Designing an antibody Fv against cytochrome c551

Target, cytochrome c551 from Bacillales: MKKKLLMIVLGTSLALTVGACGKKEESKPSSPGQEASADSSEKIFQKSCAGCHGNDLQGLSGPALQKVGGKYGKEDIEKIITKGRGAMPAGLIQGEDAKKVAEWLAEKK

Starting Fv: VH: QVQLQQWGAGLLKPSETLSLTCAVYGGSLDDHRWSWIRQPPGKGLEWIGEISHNGITNYNPSLKSRVTMSVDTSKNQFSLKVSSVTAADTAVYFCARADIIRNALDVWGKGTTVTVSS VL: QSVLTQPPSASGTPGQRVSISCSGSSSNIGRNEVWWYQQLPGTAPKLLIFDNNKRPSGVPDRFSGSKSGTSASLAISGLRSEDEADYYCAADDSSGLAVVFGTGTKVTVL

The two are predicted to dock like this:
Amino acid sequence: MKKKLLMIVLGTSLALTVGACGKKEESKPSSPGQEASADSSEKIFQKSCAGCHGNDLQGLSGPALQKVGGKYGKEDIEKIITKGRGAMPAGLIQGEDAKKVAEWLAEKK
Amino acid sequence: QVQLQQWGAGLLKPSETLSLTCAVYGGSLDDHRWSWIRQPPGKGLEWIGEISHNGITNYNPSLKSRVTMSVDTSKNQFSLKVSSVTAADTAVYFCARADIIRNALDVWGKGTTVTVSS
Amino acid sequence: QSVLTQPPSASGTPGQRVSISCSGSSSNIGRNEVWWYQQLPGTAPKLLIFDNNKRPSGVPDRFSGSKSGTSASLAISGLRSEDEADYYCAADDSSGLAVVFGTGTKVTVL
Repeated sequence: MKKKLLMIVLGTSLALTVGACGKKEESKPSSPGQEASADSSEKIFQKSCAGCHGNDLQGLSGPALQKVGGKYGKEDIEKIITKGRGAMPAGLIQGEDAKKVAEWLAEKK
Repeated sequence: QVQLQQWGAGLLKPSETLSLTCAVYGGSLDDHRWSWIRQPPGKGLEWIGEISHNGITNYNPSLKSRVTMSVDTSKNQFSLKVSSVTAADTAVYFCARADIIRNALDVWGKGTTVTVSS
Repeated sequence: QSVLTQPPSASGTPGQRVSISCSGSSSNIGRNEVWWYQQLPGTAPKLLIFDNNKRPSGVPDRFSGSKSGTSASLAISGLRSEDEADYYCAADDSSGLAVVFGTGTKVTVL
């Protein structure tokens, strides 16, 4: 069953970014993650990451990522995503989705 | 156990270039970032910058215009250069390993005293 | 953004508890984990606490860390003469690119 059917019921308040950082959140409703073809890294990020880091990478409860590619290459960003770091849990996204987001973030300089 | 050994010139004249090298023993440059930190006499710690094994650098903005870091993977070493030194660059300089998952400086060299004469 | 502010000194007698504060901002400590480093006289710093409150192997449990809001604290219980050192907090800055150290606290054991 596609996640989109379950995500449609998210007509929720401003305070919902549940699961993105394991805390209370204020964010827009997330789109479901997409496959490698049509889904952009940006959509995957919005679903799984923006609750803590902001839709514009500005930072919220988690750090800003607007220049993260100036510090880390895509391989290091992928390791941080998959293994977690500090309050950021491991495994929020995995596999090809983690690679796509890491590659997209590595471009932010 | 990973150990860091560092060396370089200890006495410089103003306008010269500070050059320090740090060798990594008991581990490789991979999977970590490699940092330089300095401490002027009687003062606190100042982070200078870091470099990855593939040469991605990230510098303290206040020093960025004068700082260059490099790696030599064949020798398992990384280096710091600070151009146009003044007396304000007099400090003990430390190399350190930055673990990307703990995001911490978990292994430190013993320090190299650099004095810039007036 | 701004530096992390620590008291310049703290003191206690053997066996007492000493606490060191580290004050930052919502953009550094508020969003980032805090580390603590111990620097014994004449030596390089050593990692003492990471991820706010975790100890690396070999650090005694009388060292503890905490974080609340934009501040962090290091506590040394059962103070010993070998704890006489400088202590620094650290966190990533507001951009996430650079490390900022605290101003440092000299602990004296009386």

Binder residues carry H: or L: for the heavy or light chain, and target residues have no prefix. Numbering runs sequentially along each chain, following no antibody scheme. All structures and binding effects here are inferred by computation rather than observed.

The site combines helical residues, including K71, D76, K79, I80 and K83, with loop residues such as P63, A64, Y72 and R85. At the start, H:E50 forms a salt bridge with K71, while H:I100 and H:I101 of CDR-H3 lie against Y72 and the helix bearing D76. CDR-L1 reaches the loops at G59 and G86. Each round modifies the best design so far, called the reference.

1. With L:E33Q + L:D51K + L:S95I + L:L97K, predicted binding comes out far weaker than for the reference. Beforehand, L:E33 hydrogen-bonds to the A87 backbone and L:L97 rests against K67 and K71. The variant cannot be placed reliably, so repulsion between the added lysines and this lysine-rich site is only a possible cause.

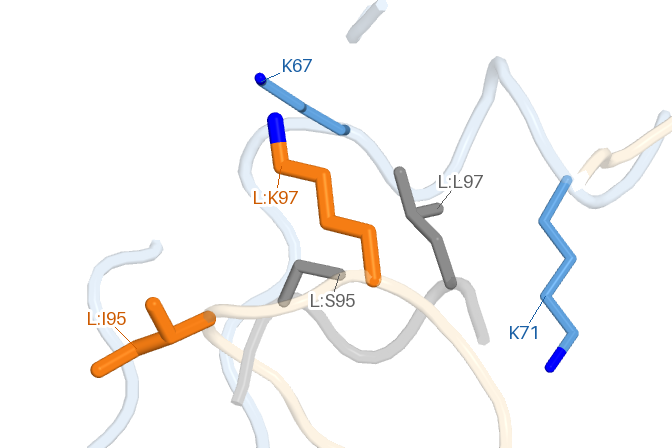
L:L97K + L:S95I overlaid on the earlier design's pose near K67 and K71, with old side chains gray, new ones orange and target residues blue. The close-ups each come from a single predicted structure, whose polar contacts are dashed; a bond that most other predictions lack is treated as absent in the text.

2. The binder with H:R33D + L:R31S is predicted to underperform the reference. H:R33 in CDR-H1 hydrogen-bonds to the K71 backbone and leans on Y72, while L:R31 meets G59. Shorter side chains may not span these gaps, though the variant's binding geometry is uncertain.

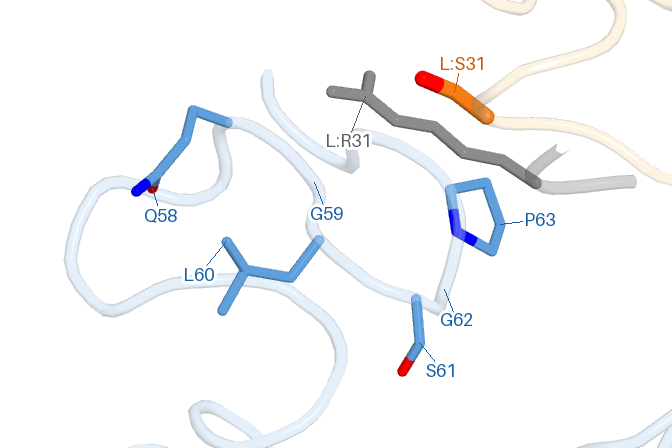
L:R31S beside the target stretch from Q58 to P63.

3. Variant H:W34F + L:N32R + L:D51N + L:S94D is modelled as affinity-enhancing and becomes the reference. The longer L:R32 settles against P63, which the asparagine only grazes; the other new residues make little or no contact. Elsewhere, H:H53 gains a hydrogen bond to D76 and H:D31 meets K79, albeit near the like-charged D76, while L:E33 loses its packing against G86. No single substitution can be credited.

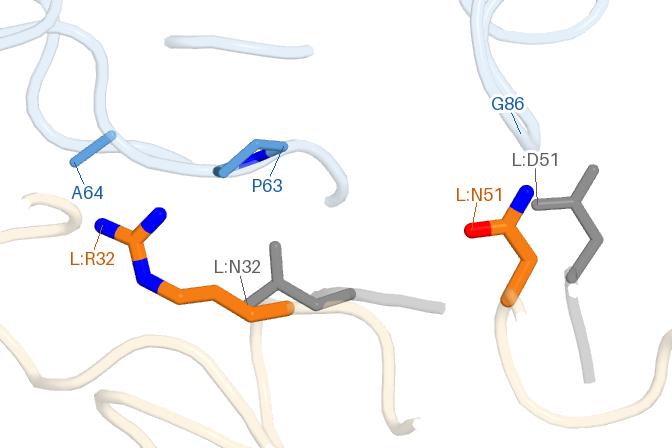
L:N32R + L:D51N with P63, A64 and G86.

4. Computed for L:R31N + L:D92E: tighter binding to the target, so both are kept. L:N31 gives up the arginine's hydrogen bond to the Q58 backbone and only skims L60, G62 and P63. In CDR-L3, either acid at L:92 forms a salt bridge with K71. Glutamate's extra methylene may improve that pairing, but the contacts alone do not explain the gain.

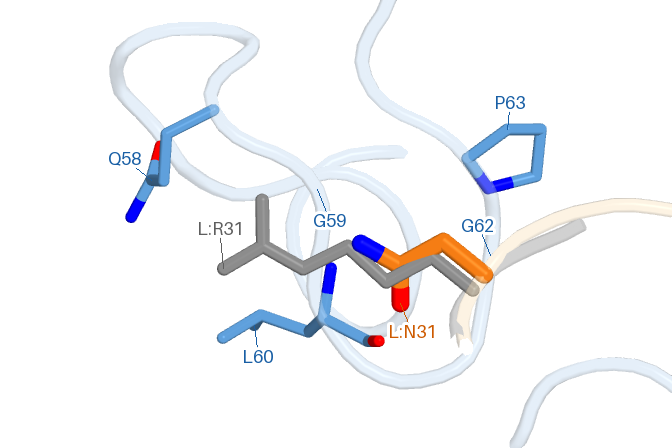
L:R31N with Q58, G59, L60, G62 and P63.

5. With H:R33K + H:N58S, modelled binding comes out weaker. The lysine hydrogen-bonds to Y72 but loses arginine's bond to the K71 backbone and brings its charge near K71. The shorter H:S58 drops the bond to the G70 backbone, and H:I100 leaves Y72. Losing these backbone anchors plausibly outweighs the new bond.

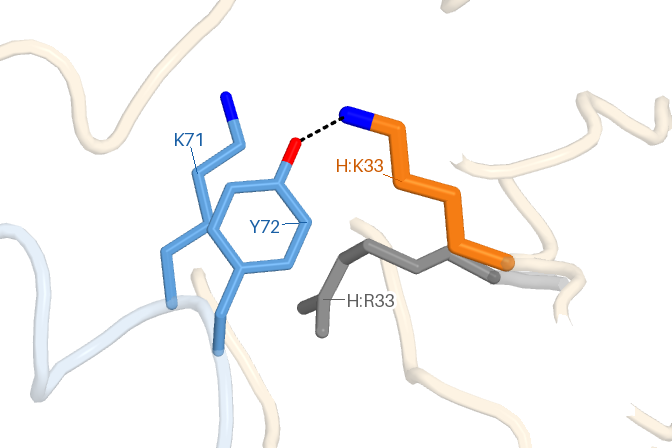
H:R33K beside K71 and Y72.

6. The binder with H:N103S + L:N51V is expected to fall short of the reference. Serine keeps the CDR-H3 contact with R85 but lacks asparagine's hydrogen bond to Y72. Valine in CDR-L2 fits more closely against G86, apparently without compensating.

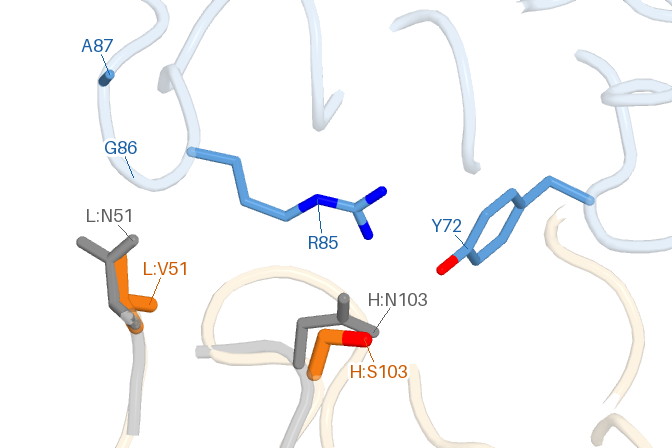
H:N103S + L:N51V with Y72, R85, G86 and A87.

7. Variant L:G96A + L:L97F is predicted to be affinity-lowering. Both CDR-L3 positions lose touch with K71, although phenylalanine still meets K67 and G70. H:N58 loses its bond to G70, and H:R33 and L:R32 now lie near the like-charged K71 and R85, respectively. The added bulk may shift the fit around K71.

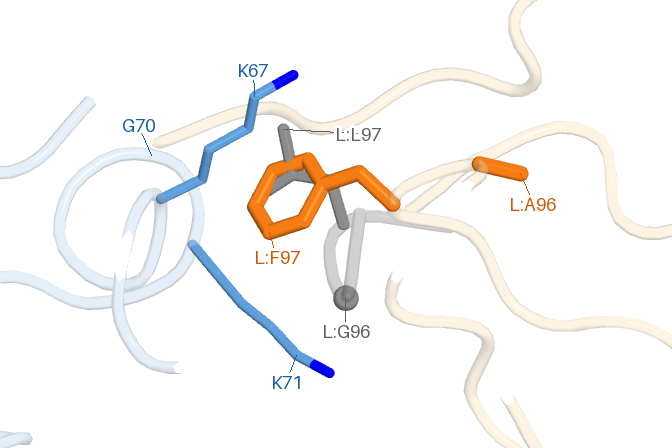
L:G96A + L:L97F with K67, G70 and K71.

8. Computed for H:D31E + L:N31S + L:S95A + L:L97Q: weaker binding. H:E31 preserves the salt bridge with K79, and L:31 and L:95 remain marginal contacts. L:Q97 gains a hydrogen bond to the K67 backbone but surrenders leucine's packing against G70 and K71, suggesting that an aliphatic side chain suits this patch better.

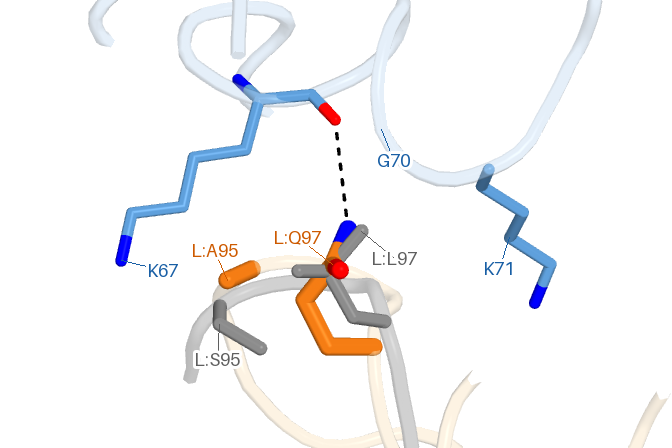
L:S95A + L:L97Q with K67, G70 and K71.

9. With H:N54H + L:N31D, predicted binding comes out weaker than for the reference. Histidine brushes E75 as well as D76, while aspartate retains only a faint contact with P63. Old and new contacts are too slight to explain the decline.

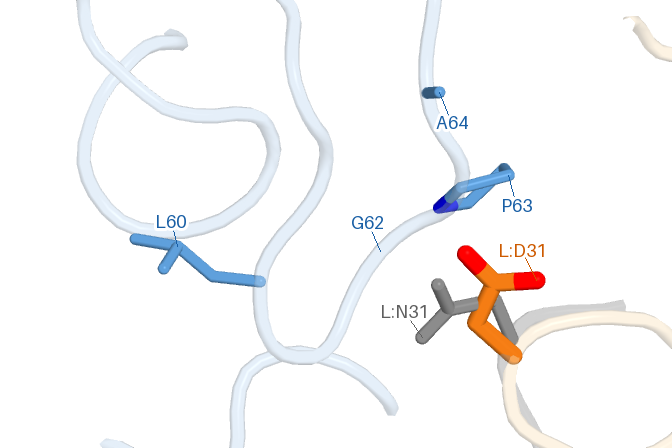
L:N31D with L60, G62, P63 and A64.

10. The binder with H:A98G + L:N31R + L:R32N + L:S95T roughly matches the reference in predicted binding and is not carried forward. L:R31 regains the Q58 backbone bond and lies against G59 and G62, while L:N32 loosens on P63. L:E33 gains a bond to the A87 backbone, but H:N58 and L:L97 lose G70. H:G98 and L:T95 make little or no contact, and gains and losses seem to cancel.

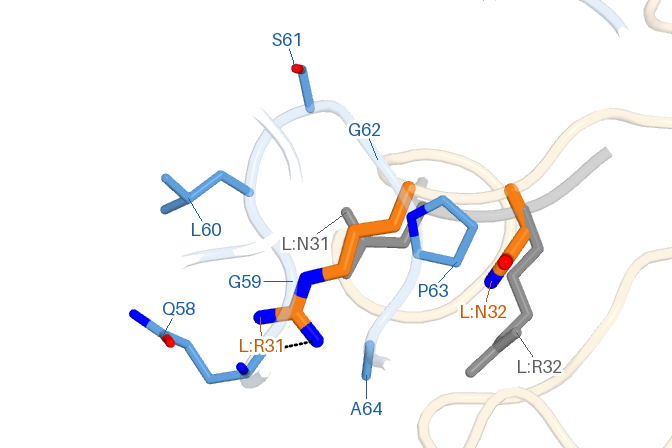
L:N31R + L:R32N along the target stretch from Q58 to A64.

11. Variant L:D93E + L:D94I is modelled as affinity-enhancing and becomes the reference. Neither aspartate holds a steady target contact, nor does L:E93, but L:I94 nestles against A64. L:N31 also gains a hydrogen bond to the G62 backbone and packing against P63. A nonpolar contact may help seat the light chain on this loop, even though H:R33 now sits near the charge of K71.

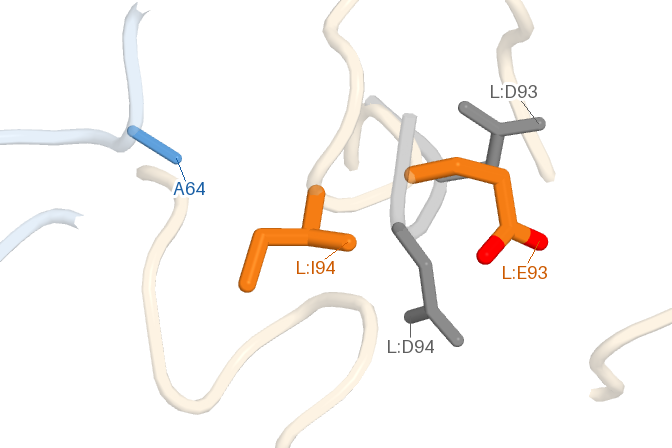
L:D93E + L:D94I with A64.

12. Computed for L:N31R + L:R32N + L:N51D + L:E92D: much weaker binding. In the reference, L:N31 and L:R32 together hold P63 and the backbone of G62 and A64. Swapping them trades this grip for a bond to Q58, and L:I94 leaves A64; contacts at L:51 and L:92 persist. The same swap is tolerated in round 10, so either there is now more to lose or the accompanying substitutions matter.

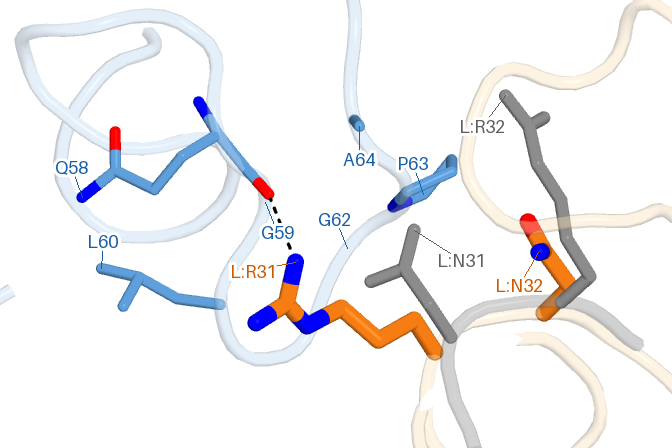
L:N31R + L:R32N with Q58, G59, L60, G62, P63 and A64.

13. With H:I56G + H:I100L + L:R32N + L:G96A, predicted binding comes out far weaker. H:L100 adds contacts with K79 and I80, but glycine removes the CDR-H2 side chain that covers K71 and Y72. L:N32 loses the A64 backbone bond, and L:A96 loses glycine's backbone bond to K71. H:H53 and L:N31 also shed hydrogen bonds, so the cost is probably shared.

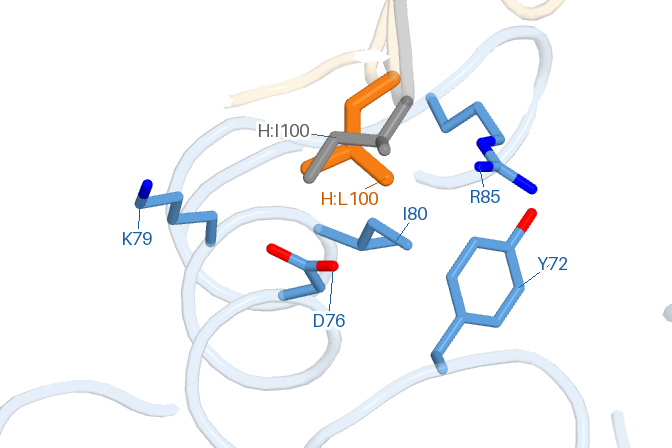
H:I100L among Y72, D76, K79, I80 and R85.

14. The binder with H:H53K + L:R32N + L:E92D + L:I94S is predicted to underperform the reference. Despite its complementary charge, H:K53 fails to replace histidine's hydrogen bond to D76. L:D92 still pairs with K71, but L:N31, L:N32 and L:S94 hold less of the G62 to A64 loop, which likely adds to the loss.

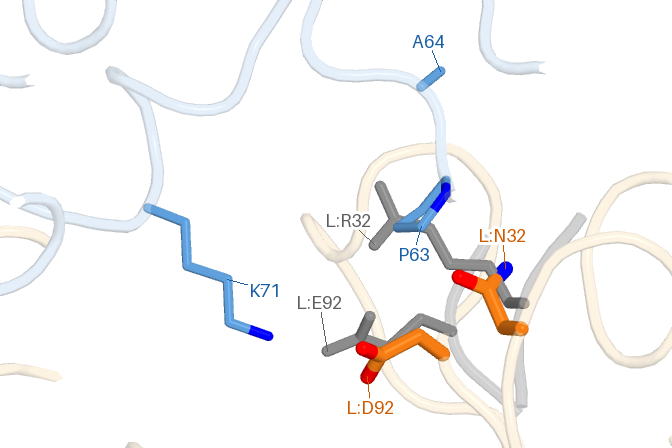
L:R32N + L:E92D with P63, A64 and K71.

15. Variant L:R32N + L:E92D is modelled as strongly affinity-lowering. The K71 salt bridge survives, but asparagine gives up arginine's hold on P63 and A64, L:N31 loses its G62 bond and L:I94 leaves A64. These loop contacts appear interdependent. They do not explain why round 14, which includes both substitutions, suffers less.

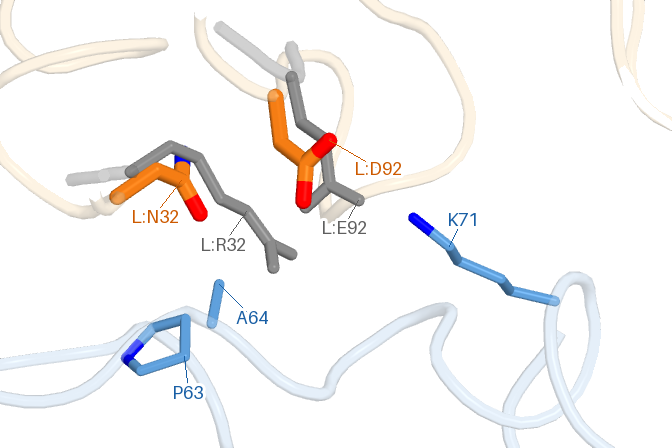
L:R32N + L:E92D beside P63, A64 and K71.

16. Computed for H:I56R + L:N31F: far weaker binding. H:R56 keeps the contacts with K71 and Y72 and bonds to the G69 backbone, but approaches the positive K109. Phenylalanine rests on G59 and cannot make asparagine's hydrogen bonds to G62 and A64, and L:I94 again leaves A64. Repulsion and the lost loop contacts may both contribute.

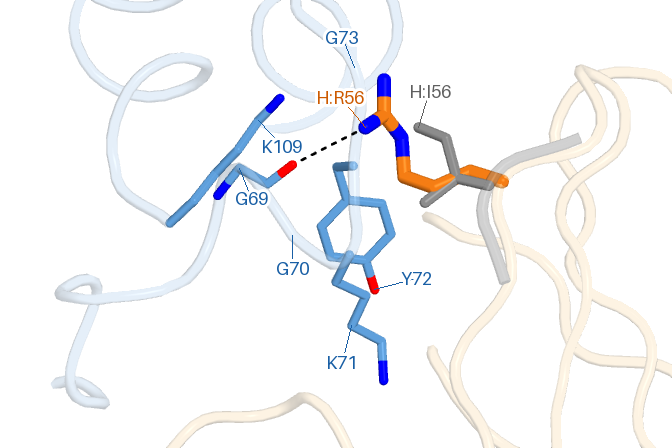
H:I56R with G69 to G73 and K109.

17. With H:D31G + L:E92D, predicted binding comes out much weaker. Glycine relieves the charge conflict with D76 but removes the salt bridge to K79. L:D92 still reaches K71, yet the unchanged L:N31 loses its hold on G62, P63 and A64. The shorter acid may reposition the light chain, although its effect cannot be separated from the glycine's.

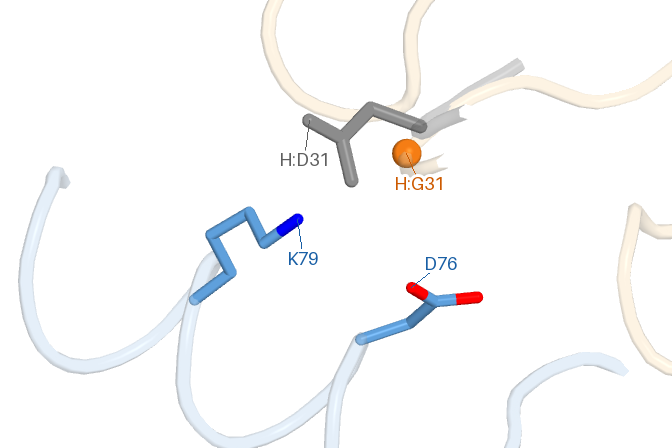
H:D31G beside D76 and K79.

The best design overall comes from round 11 and is predicted to bind far more strongly than the start, with a confidently modelled interface. Its net substitutions are H:W34F + L:R31N + L:N32R + L:D51N + L:D92E + L:D93E + L:S94I.

Final Fv: VH: QVQLQQWGAGLLKPSETLSLTCAVYGGSLDDHRFSWIRQPPGKGLEWIGEISHNGITNYNPSLKSRVTMSVDTSKNQFSLKVSSVTAADTAVYFCARADIIRNALDVWGKGTTVTVSS VL: QSVLTQPPSASGTPGQRVSISCSGSSSNIGNREVWWYQQLPGTAPKLLIFNNNKRPSGVPDRFSGSKSGTSASLAISGLRSEDEADYYCAAEEISGLAVVFGTGTKVTVL

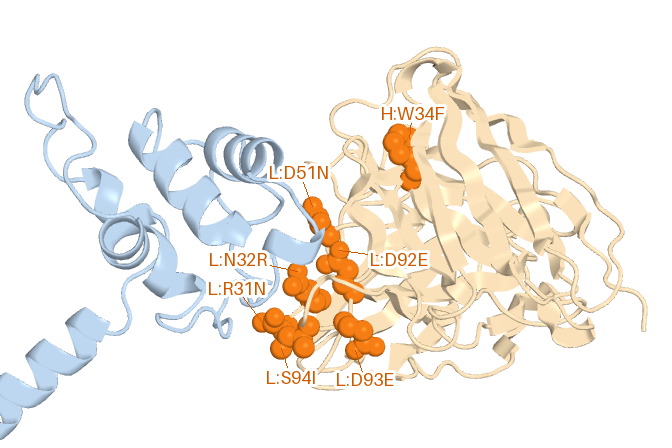
The final complex, with the target pale blue, the binder pale orange and side chains that differ from the start as orange spheres.

The predictions favor a binder that surrounds K71. Glutamates at H:50 and L:92 pair with its charge, aliphatic H:I56 and L:L97 lie against it, and the L:G96 backbone adds a hydrogen bond. H:R33 and H:N58 secure the target backbone at K71 and G70. On the neighbouring helix, the favored arrangement has an acid at H:31 for K79, histidine at H:53 for D76 and hydrophobic side chains at H:100 and H:101, with H:N103 against nearby R85. The G62 to A64 loop suits side chains that hydrogen-bond to backbone, L:N31 and L:R32, supported by nonpolar L:I94.

The predictions disfavor added positive charge near the target's lysines, extra bulk at L:96, aromatic or polar residues at L:97, and changes that loosen the hold on P63 and A64. Every variant that shortens L:E92 to aspartate is also predicted to bind more weakly, despite keeping the salt bridge. Because substitutions are always tried in groups, each of these single-position preferences remains an inference.